Scientist: The target is the acyl-CoA thioesterase-like N-terminal HotDog domain-containing protein from Burkholderiales.

Target sequence: MSDSNYFTRMQRGLASAPAVAGLLGGVVRVADLVAGTLESDYIATRAFLNPAGQVQGGMLGAMLDDVTAMLVTATLADGEFCTTLNLNLSFLRPAQAGPLLGRARLERRGRNVCNVVGELRQDGQVVAIATAICMLVRPA

Starting minibinder: SYIKYLTPEAKAQIRRAVEEIAAKEGLSKEIEEKLLQEALERAGEVMAKYEGEEDRYTAIALAPPSQDGKGVDIVILVRPKEAAEKLLAQ

A model of the two together, with the target as the first chain:
């Protein structure tokens, strides 16, 4: 694992975060690279709500995609990046507008593929979970 | 309080990170102190699971640029001690 990478440069203000982080209100709080875990805050705005006033599943999916990919990104060597091959979502409870907590854990790290799990919590309850398969990419 | 799970060296690094971002962003003394206490507690909470292993693993604080309308935040990164020292030396 590199001492410096894109993730670390973002957290030091030396590289720009992806624009989608601004849309989702995404802020990394803790990255425990010893345990292979990461936590981020998210904010669901009223723009994310379906007609019943609940956060659309696709927007929860975007948060889960972000937190799982951010964990993989934090583990990459400089010059590596990842692309998500599969993101499988389960929606367990309705989510409301407001803050959510995203957590990711690295399940398996192969040479070229990672398996990552994620969850979103709101008010202490899990509202959605994900499994992600990410391919590690190094440009020549 | 979880601050007890931090070594003096980790506390000092976290304080420096908070002081740097507070100066850069022009934070009041009250806001800087609140940010420091939150960062120390967050780092301590993570390091509690590494009690007795502080010679191998450490928590460091990084300060990303402020986001519009969101204020300043601190990221806690846990790494092997040598990797953390190398990163901070940059």

Colleague: Every structure and binding effect we discuss is a computed prediction, not a measurement.

Scientist: Should I expect P64K+V75L in the binder to boost binding?

Colleague: No, expect a steep decline. Originally, binder P64 and V75, on separate strands, rest against target Q11, and V75 also meets target V28. With both changed, the binder has no reliable placement, so there are no new contacts to interpret.

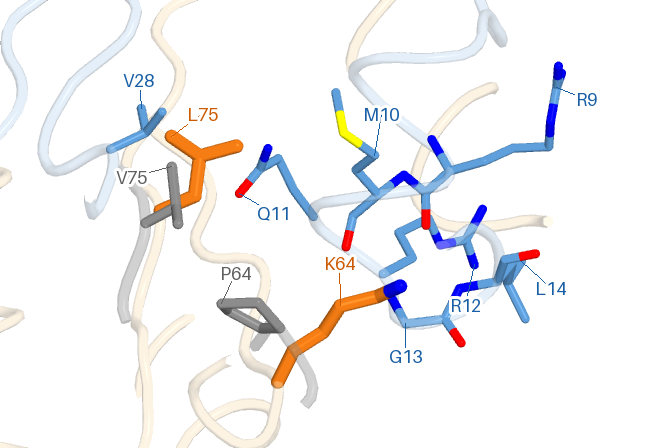
P64K+V75L laid onto the earlier pose near target Q11 and V28, with old side chains gray, new ones orange and target residues blue. Throughout, dashed lines are the polar contacts of just the one model drawn; the description keeps to bonds found in a majority of the models.

Scientist: What does P64K alone do to affinity?

Colleague: It sharply reduces predicted affinity, and the placement is again uncertain. Replacing the rigid proline beside target Q11 with a flexible lysine is enough to unsettle this design. The starting binder remains the incumbent.

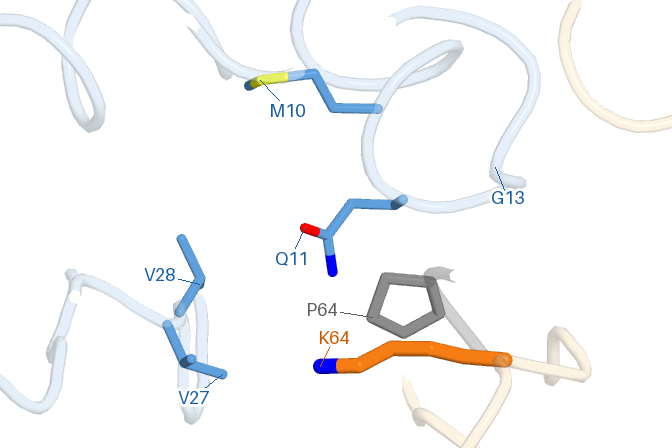
P64K near target Q11 and G13.

Scientist: Does V75L+R79M improve binding?

Colleague: Yes, in the predictions, and it becomes the incumbent. Binder L75 keeps target Q11 and V28 and adds F7, R29 and V30, so the longer side chain plausibly fills this partly hydrophobic patch better. Along the same strand, M79 gives up arginine's hydrogen bond to the backbone of target S2 but stays against nonpolar L33. Neither change can take sole credit.

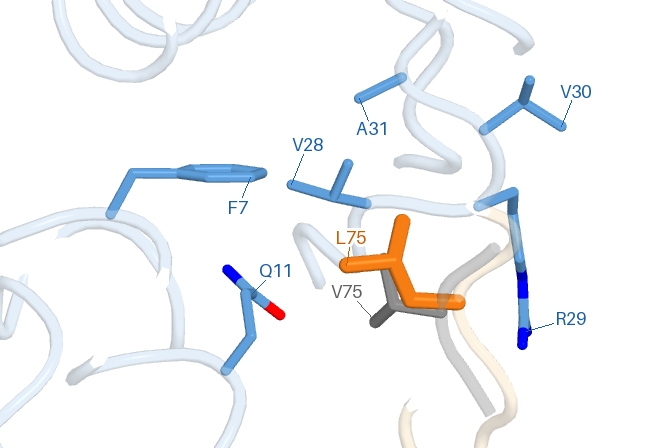
V75L among target F7, Q11, V28, R29 and V30.

Scientist: Tell me whether K49R+Q90I affects binding.

Colleague: It doesn't appear to in the predictions. In the binder's second helix, K49 forms a salt bridge with target D32, which arginine only grazes. At the binder's tail, I90 gains a backbone hydrogen bond to target R12. These may cancel, or both may matter little. Neither is kept.

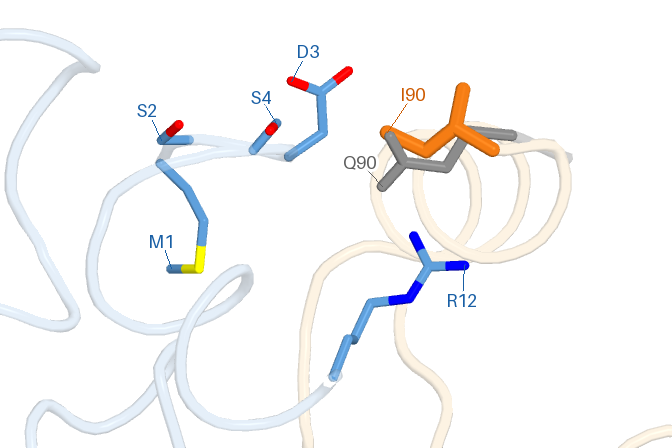
Q90I near target D3, S4 and R12.

Scientist: Would L77Y make the binder better?

Colleague: Probably not; predicted binding is worse. Binder L77 lies against target A31 and L33. Tyrosine keeps both, reaches target F7 and hydrogen-bonds to T8, so lost contacts aren't the explanation. Perhaps the bulky, polar ring suits this hydrophobic spot less well.

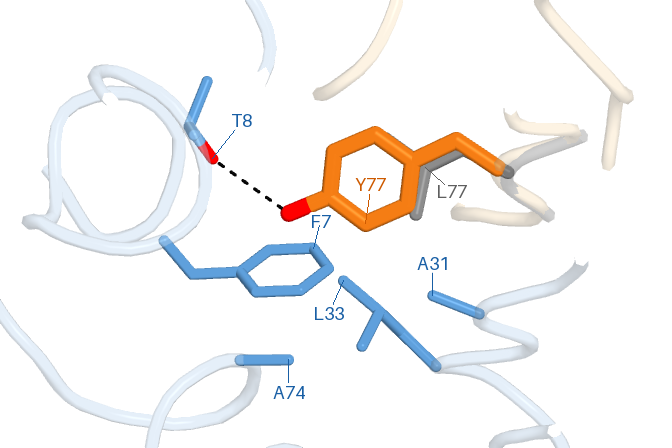
L77Y among target F7, T8, A31 and L33.

Scientist: What happens to binding when the binder carries R42Y?

Colleague: It is predicted to deteriorate. Binder R42, in the second helix, leans on target V30 and forms a salt bridge with E39. Tyrosine keeps V30 and offers E39 a hydrogen bond instead. The lost charge or the stiff ring could be responsible; this design can't distinguish them.

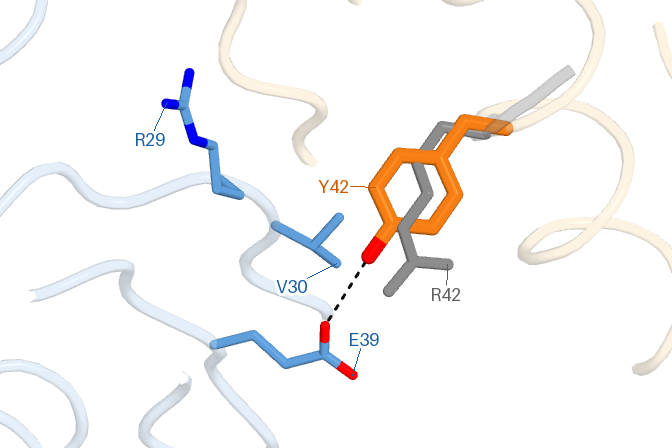
R42Y beside target V30 and E39.

Scientist: Should I expect A63E+P64D to boost binding?

Colleague: No, expect a decline. Binder E63 gains a backbone hydrogen bond to target Q11, but D64 loses proline's contact there and only brushes target V27 and V28. Binder L75 also lets go of Q11, and P65 and L87 lose their contacts with target G13 and R12, respectively. Despite gains elsewhere, the acidic pair seems to disturb the fit around this target helix.

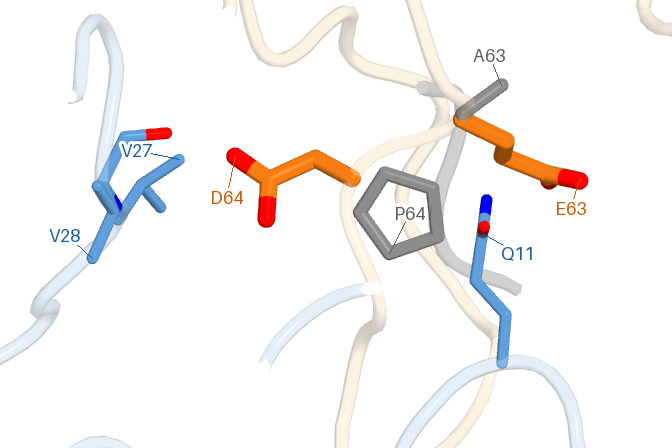
A63E+P64D near target Q11, V27 and V28.

Scientist: Please excuse the basic question, but what does Y50W+L77A do to affinity?

Colleague: It greatly reduces predicted affinity. Binder Y50, in the second helix, touches target D32 and V34 and hydrogen-bonds to D32 and the backbone of A35. Tryptophan keeps the D32 bond but loses the one to A35, and binder K49's salt bridge goes too. Meanwhile, A77 hardly reaches target A31 and leaves L33 altogether, probably opening a gap. Either change could dominate.

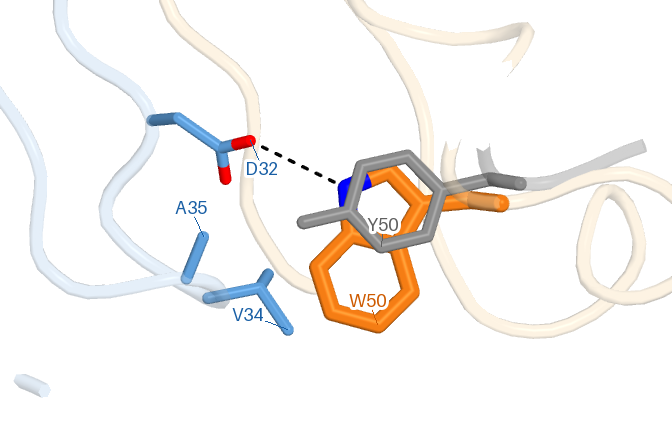
Y50W beside target D32, V34 and A35.

Scientist: Does R42L+P80L improve binding?

Colleague: No, the prediction is roughly neutral, so the incumbent stays. Binder L42 keeps target V30 without the salt bridge to E39, hinting that the ring was tyrosine's problem. Binder position 80 only skims target V34 with either side chain.

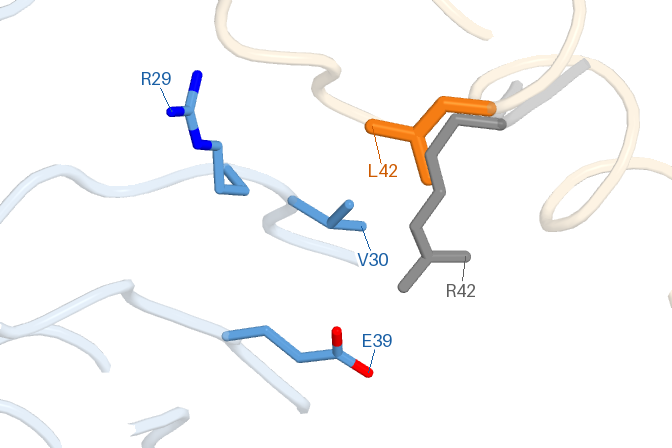
R42L near target V30 and E39.

Scientist: Tell me whether Q90M affects binding.

Colleague: It doesn't appear to in the predictions. Binder Q90 has only glancing contacts, while methionine settles against target S4 and makes a backbone hydrogen bond to R12. Contacts at a chain end may be too mobile to help much.

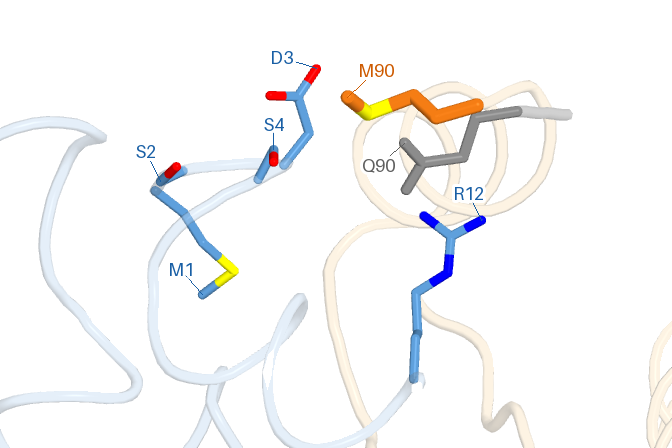
Q90M near target S4 and R12.

Scientist: Would R42E+Y50R make the binder better?

Colleague: Probably not; predicted binding is far worse. Binder E42 still touches target V30 but puts negative charge beside E39, which likely repels it. Binder R50 forms a salt bridge with target D32 and keeps V34, yet K49's bridge and the hydrogen bond to the backbone of target A35 disappear. The blame can't be divided.

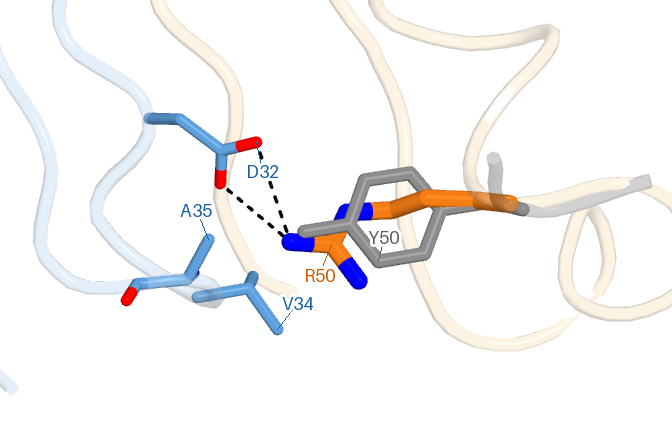
Y50R beside target D32, V34 and A35.

Scientist: What happens to binding with I74L?

Colleague: It is expected to stay level. Binder I74 just brushes target R29, and leucine brushes V28 and R29. This strand side chain seems largely outside the interface.

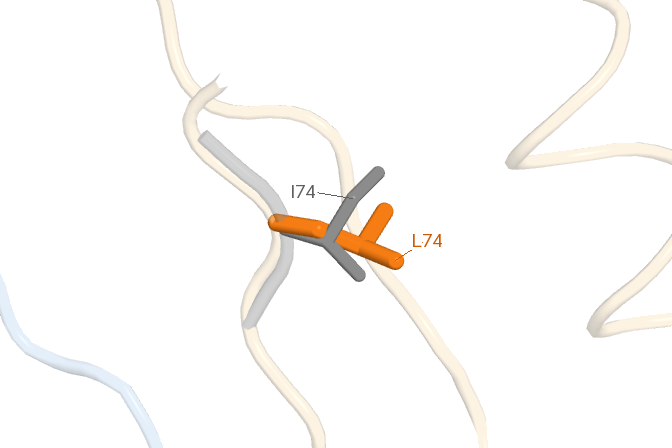
I74L, with no target residue close enough to be drawn.

Scientist: Should I expect V78A+K86R to boost binding?

Colleague: No, expect no change. Binder position 78 hydrogen-bonds to target A31 and L33 backbone to backbone, which alanine does too, while still touching D32. In the binder's third helix, R86 forms a salt bridge with target D3, where lysine has no stable contact, but the pair brings no net gain.

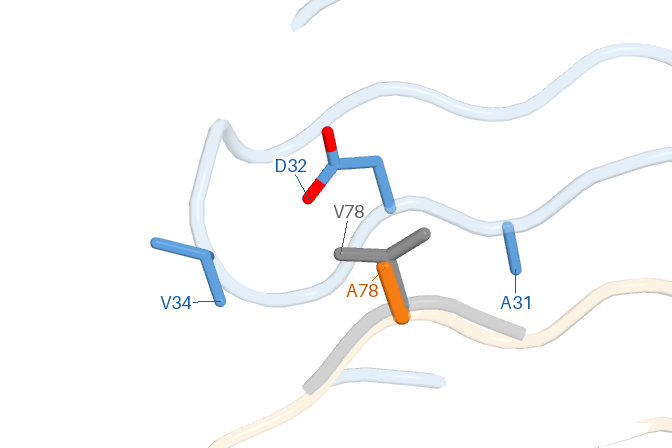
V78A beside target A31 and D32.

Scientist: What does D73P+I74L do to affinity?

Colleague: It leaves predicted affinity about where it is. Proline removes binder D73's contact with target V27 and its salt bridge to R29, while L74 stays peripheral and L75 loses target F7. Possibly compensating, binder K70 meets target G25, and V72 gains a backbone hydrogen bond to target R29. The incumbent stands.

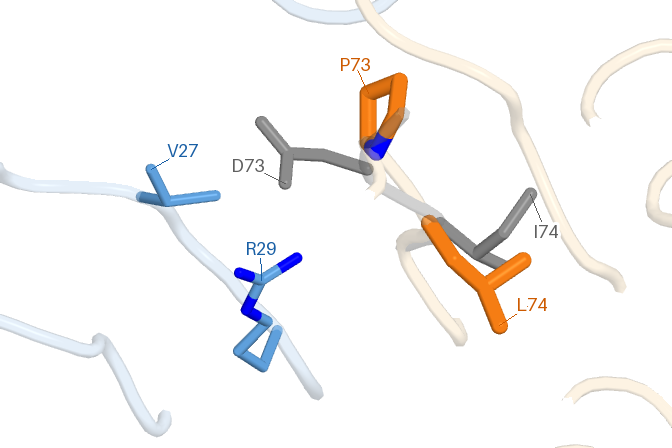
D73P+I74L near target V27 and R29.

Scientist: Does R42M improve binding?

Colleague: No, it's predicted to be roughly neutral. Methionine keeps target V30, which binder I76 now touches too, and drops the salt bridge to E39. As with leucine, a nonaromatic, hydrophobic side chain seems sufficient here.

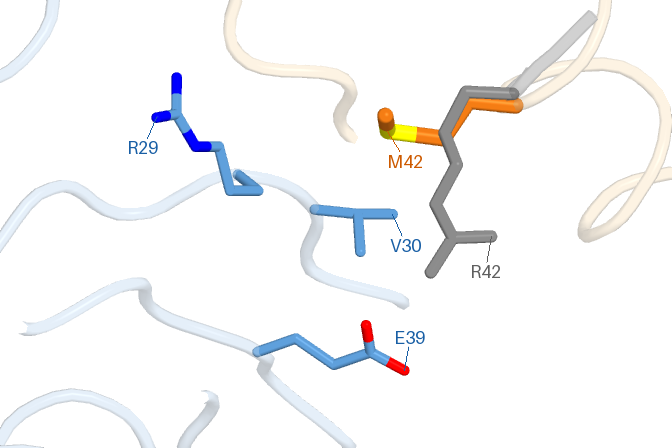
R42M near target V30 and E39.

Scientist: Tell me whether P64K affects binding when added to the incumbent.

Colleague: It seems to: predicted binding improves, and the change is kept. Binder K64 lies against target Q11 and also G13, which binder P65 releases. Binder V46 regains target V30, and L62 regains Q11. Yet the same lysine fares badly in the starting binder, even alongside V75L. Only R79M separates this design from that P64K+V75L design, so lysine's benefit appears to depend on the background, in a way the contacts don't explain.

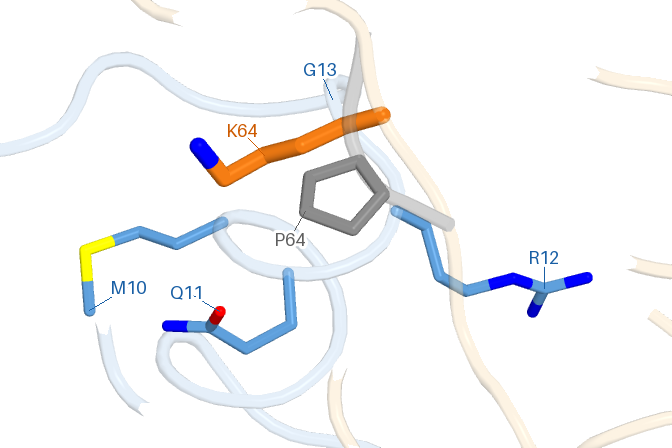
P64K near target Q11 and G13.

Scientist: Which design is best overall?

Colleague: The one carrying P64K+V75L+R79M. It is predicted to bind far better than the start, with a confidently modelled interface.

Final sequence: SYIKYLTPEAKAQIRRAVEEIAAKEGLSKEIEEKLLQEALERAGEVMAKYEGEEDRYTAIALAKPSQDGKGVDILILVMPKEAAEKLLAQ

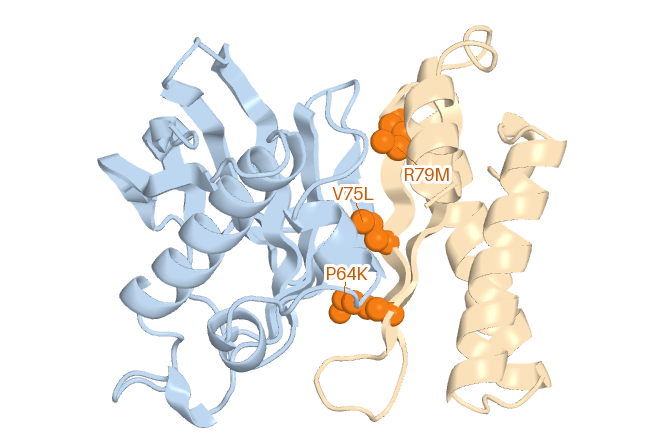
The final complex, with the target pale blue, the binder pale orange and the side chains changed from the start as orange spheres.

Scientist: So what does this target want from a binder?

Colleague: The predictions favor a strand that pairs with the target's, through backbone hydrogen bonds from binder I76 and V78 to target R29, A31 and L33. Along it they favor nonaromatic, hydrophobic side chains: L75 against target F7, Q11 and V28, L77 against A31 and L33, and M79 against L33. Beside it, they favor keeping binder Y50 and K49 on target D32. Lysine at binder position 64, against target Q11 and G13, helps only in the background with both L75 and M79.

Binder position 42 accepts arginine, methionine or leucine against target V30, while the changes at 74 and 90 bring little. The predictions argue against tyrosine at 42 or 77. They also disfavor the acidic pair at 63 and 64, glutamate at 42 with arginine at 50, and tryptophan at 50 with alanine at 77, though those verdicts apply only to the pairs.